Student: This site on bacterial mannose-1-phosphate guanylyltransferase 1 is mostly loops, with arginines mixed among acidic side chains. How does an antibody Fv accommodate both charges?

The target: MGEREVEIRVEKPWGHERIWANTDRYVGKLLVIETGKRLSLQYHRIKDETILVLRGVLRLELEDDSGALVAHELGPGEHRRIPTGRRHRFSAIERAELVEVSTPELDDVVRIEDDFGREGTSNP

The starting binder: VH: QITLKESGPTLVKPTQTLTLTCTFSGFSLSTSGMYVSWIRQPPGKALEWLALINSDDGKPNNPSLKSRLTVTKDTSKNQVVLTMTNMDPVDTATYYCARDEGRISLAYWGQGTLVTVSS VL: DIQMTQSPSSLSTSVGDRVTITCRASQGIGRNLAWYQQKPGKAPKLLIYEASNLASGVASRFSGSGSGTDFTFTISSLQPEDVATYFCQQTLGGTVTFGQGTKLEIK

Folding the sequences together gives this model.
């Protein structure tokens, strides 16, 4: 086993995250979303992020310029930017693994709807 | 009950650095997702947003001013601090802090403090 | 940066009249728009958030509409206490920008 960076694993009600890069300028993480689970409907006040699907099938709901929440299906190799302020939600149609790169604001989340009772909070 | 209050000097000479403190109660920046904004308003003119801060470090978000602005916090005292370098008479304005609730907007404002920049 | 263009810059009208103020965003902001009232020497007061939702304690004669880039603020029947300057603000995030304001006066 070669050397690797120290990473942080965060358990979530929908799966888990692994934070593999965390600097004052950017964050890189892996999200693993279990089949049939969905994340909260949320937005960020500052954080700007892009996701890339590695495995599985992700359903991305993303707010467009008119304010409508539009669904997209993303498979391996597909990517999408989540601009600051836009409502979005991730759901795994098939167990999904995705890479997220973002600006460094880890605590910057506002939850609108949550299957796990975390609405209006940033609690894990 | 949520309150905010700005404090600091009311008169600053050109080229000096302005330091303003916002002291707030009824919420804490240590709670993730809590935000404070700094806004200014020159006499008789439009509001101009300066910066946003939460439990992460603050980001000066006004691109025309970012080289002059620093925003810091003291979570234990419920304070945020705005520092603005190289003041000029055009920076004369009332400076406000406000709780920033994102899509719900700025429902809670301080009273504001007028800062005059003159020789 | 999202620029907010507000019109008119000033308006003088009579008690009981319908008042309309418009705000245009330089790019689509969905419904992420707020309206504020500001009286001299006071901080702005939030009237409307998310384009059309009345803030707590705000009179029903105030209303807002629109989405995307074009937004309208209306006072259905102007009252003497409504003399103020009115501002729009985009609330999408990233940067926060305000309209230039509309000064409302009674003839």
């Amino acid at each position: 086993m070669g050397e690797r960076e120290v990473e942080i694993r965060v358990e979530k009600p929908w799966g888990h995250e692994r934070i593999w890069a965390n600097t004052d300028r950017y964050v890189g993480k892996l999200l693993v979303i279990e089949t049939g689970k969905r994340l909260s409907l949320q937005y960020h006040r500052i954080k700007d992020e892009t996701i890339l699907v590695l495995r599985g099938v992700l359903r991305l709901e993303l707010e467009d310029d008119s304010g409508a929440l539009v669904a997209h299906e993303l498979g391996p190799g597909e990517h999408r930017r989540i601009p600051t302020g836009r409502r979005h939600r991730f759901s795994a149609i098939e167990r999904a693994e995705l890479v997220e790169v973002s600006t460094p604001e880890l605590d910057d989340v506002v939850r609108i709807e949550d299957d796990f009772g975390r609405e209006g909070t940033s609690n894990p | 009950q949520i309150t905010l209050k700005e404090s600091g000097p009311t008169l600053v000479k050109p080229t000096q650095t302005l330091t303003l403190t916002c002291t707030f109660s009824g919420f804490s920046l240590s709670t993730s997702g809590m935000y404070v904004s700094w806004i200014r308003q020159p006499p008789g003119k439009a509001l101009e947003w300066l910066a946003l801060i939460n439990s992460d470090d603050g980001k000066p978000n006004n691109p025309s001013l970012k080289s002059r602005l620093t925003v810091t916090k003291d979570t234990s005292k419920n304070q945020v601090v705005l520092t603005m370098t190289n003041m000029d008479p055009v920076d004369t304005a009332t400076y406000y802090c406000a709780r920033d609730e994102g899509r719900i907007s700025l429902a809670y404002w301080g009273q504001g403090t007028l800062v005059t920049v003159s020789s | 940066d999202i620029q907010m263009t507000q019109s008119p810059s000033s308006l003088s009208t009579s008690v009981g009249d319908r008042v309309t103020i418009t705000c245009r965003a330089s790019q689509g902001i969905g419904r992420n728009l707020a309206w504020y009232q500001q009286k001299p020497g006071k901080a702005p007061k939030l009237l409307i958030y998310e384009a059309s939702n009345l803030a707590s304690g705000v009179a029903s004669r105030f209303s807002g509409s629109g989405s995307g880039t074009d937004f309208t603020f209306t006072i259905s029947s102007l009252q003497p206490e409504d003399v103020a300057t009115y501002f729009c603000q985009q609330t999408l995030g990233g940067t926060v920008t305000f309209g230039q304001g509309t000064k409302l006066e009674i003839k």

Tutor: Every structure and outcome here is computed, with nothing measured. Binder residues carry H: or L: for heavy or light chain, target residues have no prefix, and numbering is sequential along each chain.

Student: Tell me whether H:Asn54 to Lys affects binding.

Tutor: It isn't predicted to. The asparagine in CDR-H2 only grazes Asp107 and Asp108. Lysine rests against Asp107, but the opposite charge brings no evident benefit, so the starting design remains the current lead.

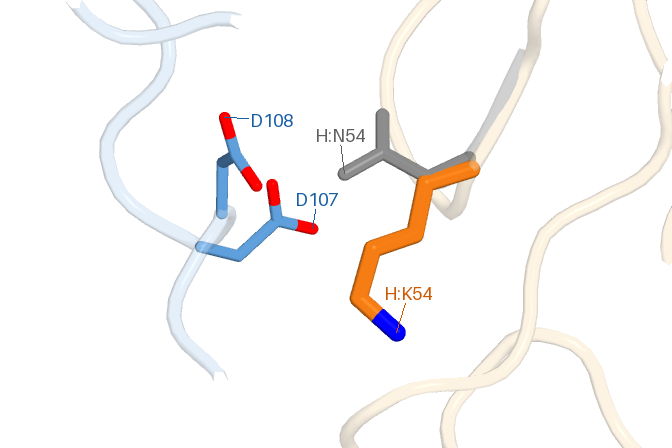
H:Asn54 to Lys beside Asp107 and Asp108, with the old side chain gray, the new one orange and target residues blue. Each close-up shows one of several predicted models, with close polar atoms joined by dashes; the text goes by what most predictions agree on, which may be fewer bonds.

Student: Does H:Arg103 to Val retain, exceed or fall short of the current lead's binding?

Tutor: It falls far short in the prediction. This CDR-H3 arginine forms a salt bridge with Glu63, lies against Tyr43 and Arg87, and hydrogen-bonds to the Gly85 backbone. Valine probably lacks the reach and polarity to substitute, and the mutant has no reliable placement.

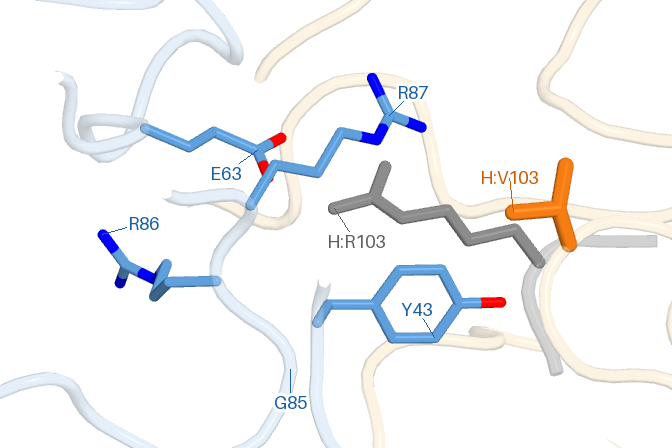
H:Arg103 to Val, with Tyr43, Glu63, Gly85 and Arg87.

Student: Should H:Tyr35 to Ala bind worse than the current lead?

Tutor: Yes, it is expected to. The CDR-H1 tyrosine leans on Arg45 and hydrogen-bonds to Asp108, whereas alanine hardly reaches Arg45. H:Leu52 also loses contact with Arg45 and Ile46, suggesting that the ring supports neighboring packing.

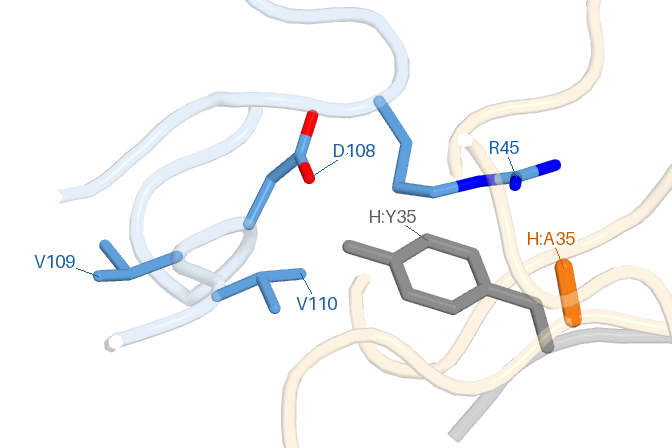
H:Tyr35 to Ala, with Arg45 and Asp108.

Student: Does combining H:Met34 to Val with H:Tyr35 to Ala affect binding?

Tutor: It seems to: predicted binding weakens greatly, and no dependable pose emerges. H:Met34 has no lasting target contact, so its replacement may compound the tyrosine's loss by disturbing the loop from within.

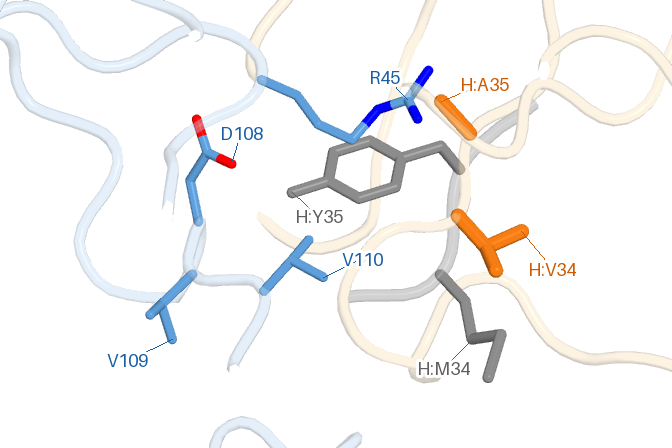
H:Met34 to Val and H:Tyr35 to Ala, with Arg45 and Asp108.

Student: How does H:Ser32 to Thr compare with the current lead?

Tutor: It retains the predicted binding. Both side chains sit against Ser122 from CDR-H1, and threonine adds a hydrogen bond to it. That brings no clear advantage, so serine stays.

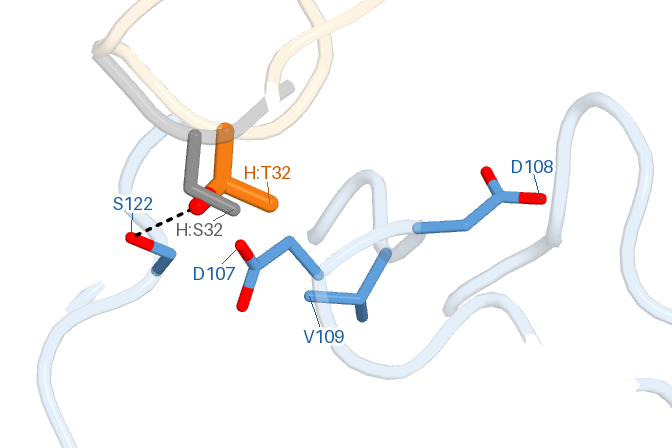
H:Ser32 to Thr, with Val109 and Ser122.

Student: Should we expect worse binding from L:Gly30 to Asp?

Tutor: Yes, far worse in the model. This CDR-L1 glycine makes a backbone-to-backbone hydrogen bond with Asp65. The mutant's position is uncertain, but aspartate could both crowd that close approach and repel Asp65.

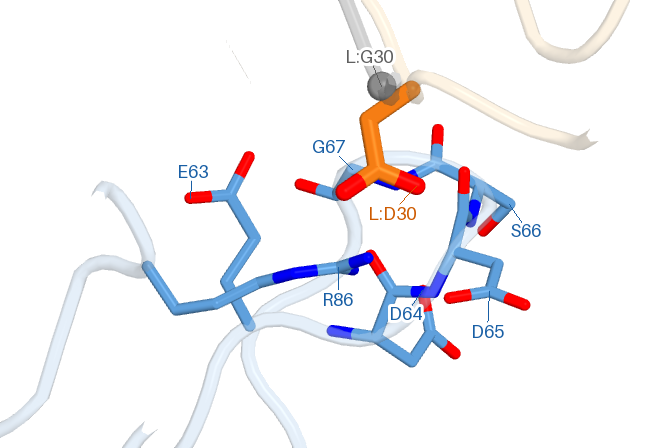
L:Gly30 to Asp laid onto the earlier design's pose, with Glu63, Asp64 and Asp65.

Student: Tell me whether H:Ser32 to Gly makes a difference.

Tutor: It doesn't appear to change predicted binding. Serine's packing against Ser122 gives way to a hydrogen bond from glycine's backbone. The position seems to tolerate several small residues, and the current lead stands.

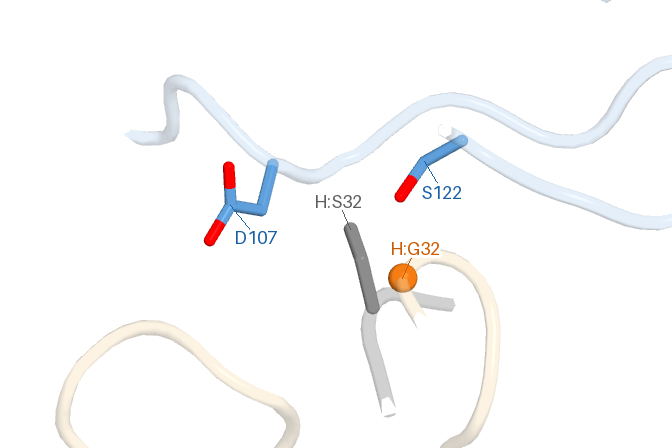
H:Ser32 to Gly, with Asp107 and Ser122.

Student: Where does H:Leu52 to Phe with L:Leu92 to Arg stand against the current lead?

Tutor: Its computed binding falls far short. H:Leu52 in CDR-H2 touches Arg45 and Ile46, while L:Leu92 in CDR-L3 covers Gly85 and Arg86. Phenylalanine might crowd the first patch and arginine might repel Arg86, but the pose is unresolved and neither swap can be singled out.

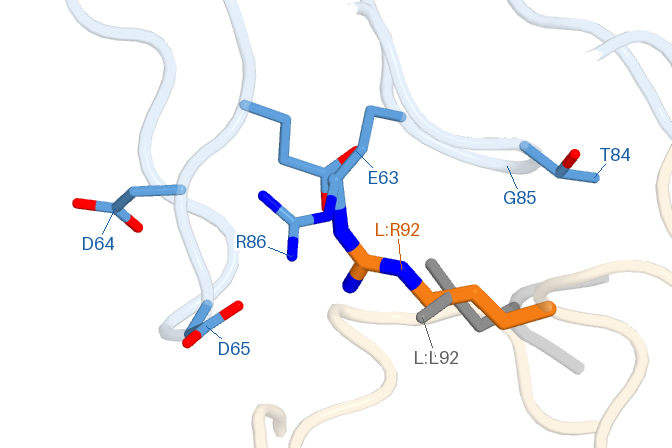
L:Leu92 to Arg, with Gly85 and Arg86.

Student: Would L:Gly30 to Leu bind worse?

Tutor: Yes, it is predicted to, and its placement is unreliable. Leucine is uncharged, so repulsion alone cannot explain both swaps here. Glycine's small size or backbone freedom probably permits the bond to Asp65.

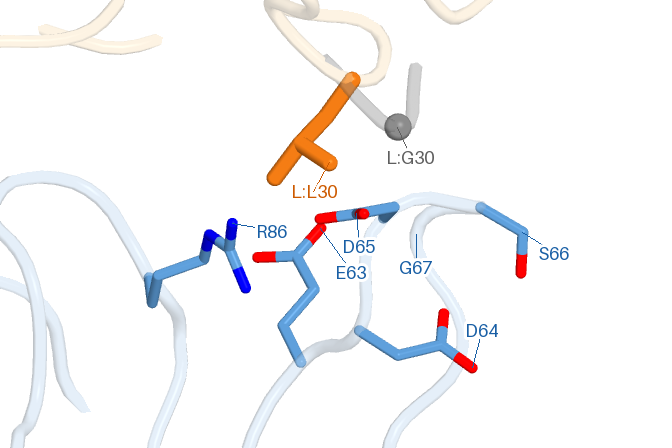
L:Gly30 to Leu, with Asp65, Ser66 and Arg86.

Student: Do H:Tyr35 to His and H:Arg103 to Trp together affect binding?

Tutor: They seem to: modelled binding weakens sharply, with no convincing arrangement of the complex. Histidine may not reach Asp108 as tyrosine does, and tryptophan cannot form the Glu63 salt bridge. Their separate costs are unknown.

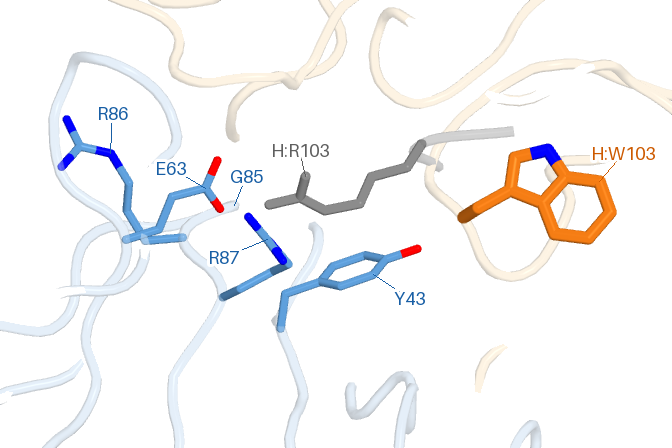
H:Arg103 to Trp, with Tyr43, Glu63 and Arg87.

Student: Does H:Gly33 to Glu with H:Tyr35 to Arg match, exceed or trail the current lead?

Tutor: It trails far behind in predicted binding and has no trustworthy pose. The CDR-H1 glycine just brushes Val109. Glutamate adds bulk and charge near an acidic loop, while arginine replaces the ring against Arg45 with a like charge. Either could contribute.

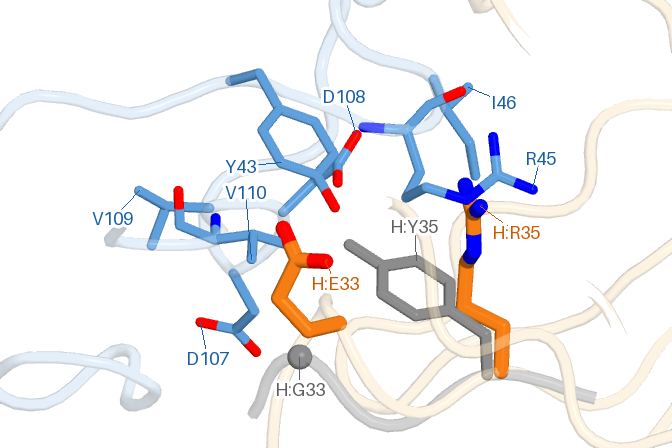
H:Gly33 to Glu and H:Tyr35 to Arg laid onto the earlier design's pose, with Arg45, Asp108 and Val109.

Student: Should L:Val96 to Tyr bind worse than the current lead?

Tutor: No, it is predicted to bind better. Valine in CDR-L3 scarcely reaches Arg45, whereas tyrosine lies against it and hydrogen-bonds to it. A longer aromatic side chain with a polar tip seems to suit that arginine. L:Asn32 also gains a hydrogen bond to Glu63, and the L:Gly94 backbone gains another to Arg45. This mutant becomes the current lead.

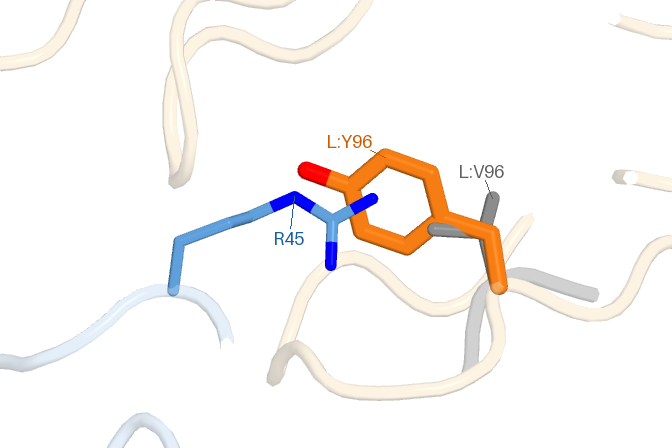
L:Val96 to Tyr, with Arg45.

Student: Tell me whether H:Arg103 to His affects binding.

Tutor: It seems to: predicted binding weakens. Histidine keeps the contacts with Tyr43 and Gly85 but loses the Glu63 salt bridge, and the L:Gly94 backbone lets go of Arg45. Together with the valine result, this suggests that arginine's length and charge matter.

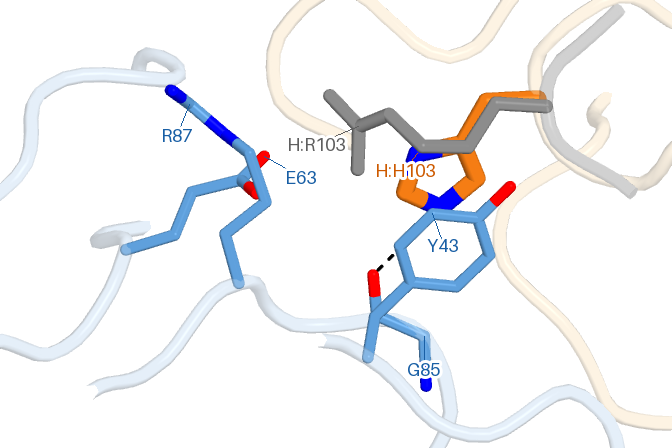
H:Arg103 to His, with Tyr43, Glu63 and Gly85.

Student: How does H:Pro60 to Ala with L:Gly94 to Arg compare with the current lead?

Tutor: It exceeds it in predicted binding, so both swaps carry forward. In CDR-L3, glycine bonds to Arg45 through its backbone; arginine keeps part of that bonding and adds packing against Ile46, plausibly through its long hydrocarbon stem. In CDR-H2, proline has no steady contact and alanine only skims Ile46. H:Tyr35 now meets Ile46 too, and the L:Gly93 backbone bonds to Arg45. Neither swap can be credited alone.

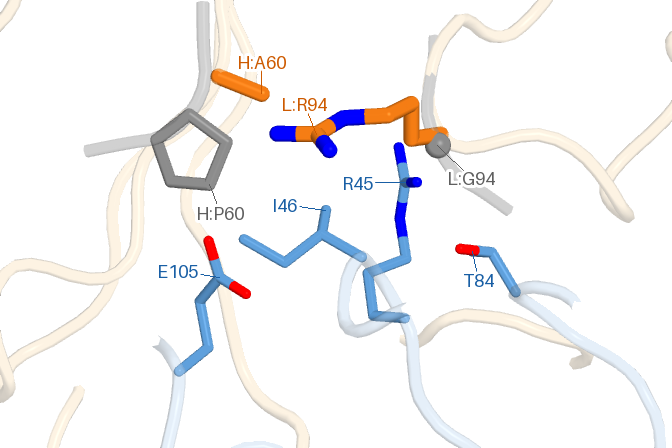
H:Pro60 to Ala and L:Gly94 to Arg, with Arg45, Ile46 and Glu105.

Student: Would L:Leu92 to Phe bind worse?

Tutor: Yes, much worse by prediction. Leucine fits against Gly85 and Arg86, while phenylalanine keeps only Arg86. The L:Gly28 backbone loses its bond to Arg86, H:Tyr35 comes off Ile46, and H:Ser32 loses its packing with Ser122. Such scattered losses suggest that the rigid ring shifts the whole binder.

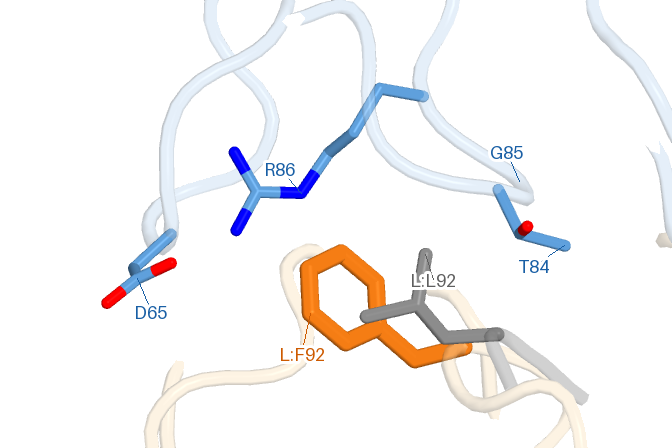
L:Leu92 to Phe, with Gly85 and Arg86.

Student: Does H:Tyr35 to Arg with L:Arg94 to Trp affect binding?

Tutor: It seems to: computed binding weakens greatly. Both original residues engage Arg45 and Ile46, and the tyrosine also bonds to Asp108. Repulsion from Arg45 or tryptophan's bulk could be responsible, but without a credible pose that remains conjecture.

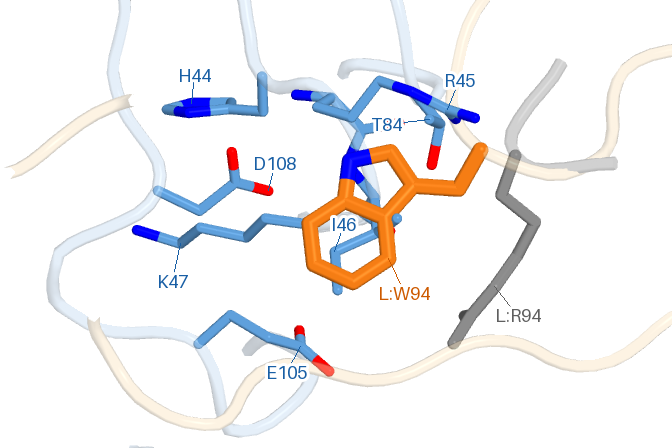
L:Arg94 to Trp laid onto the earlier design's pose, with Arg45 and Ile46.

Student: Which design comes out best overall?

Tutor: The one carrying L:Val96 to Tyr, H:Pro60 to Ala and L:Gly94 to Arg. It is predicted to bind far better than the start, with moderate confidence in its modelled interface.

Its sequence: VH: QITLKESGPTLVKPTQTLTLTCTFSGFSLSTSGMYVSWIRQPPGKALEWLALINSDDGKANNPSLKSRLTVTKDTSKNQVVLTMTNMDPVDTATYYCARDEGRISLAYWGQGTLVTVSS VL: DIQMTQSPSSLSTSVGDRVTITCRASQGIGRNLAWYQQKPGKAPKLLIYEASNLASGVASRFSGSGSGTDFTFTISSLQPEDVATYFCQQTLGRTYTFGQGTKLEIK

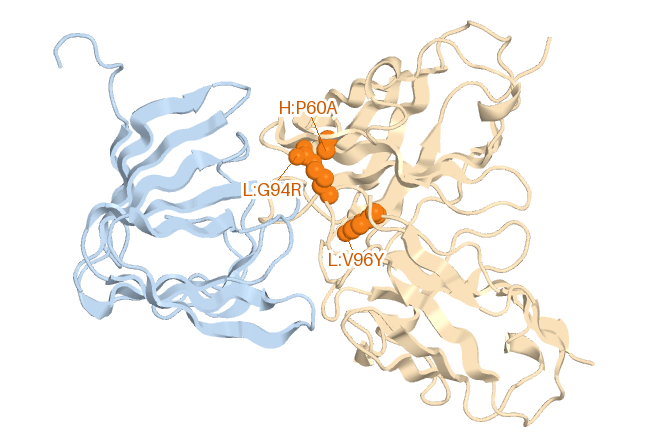
The whole final complex, with the target pale blue, the binder pale orange and side chains that differ from the start as orange spheres.

Student: What does this target want from a binder?

Tutor: The predictions favor surrounding Arg45 and Ile46 with both packing and polar partners. That means tyrosines at H:35 and L:96, leucine at H:52, and backbone hydrogen bonds from CDR-L3. H:Asp100 supplies a salt bridge to Arg45, though no swap tests it, and L:Arg94 and H:Ala60 are favored as a pair.

Across the rest of the site, they favor a long, positive arginine at H:103 to reach Glu63, a leucine at L:92 against Gly85 and Arg86, and glycine at L:30 beside Asp65. Small residues at H:32, or lysine at H:54, make little difference. They argue against removing the H:35 tyrosine, shortening or neutralizing H:103, putting an aromatic ring at L:92, or adding a side chain at L:30.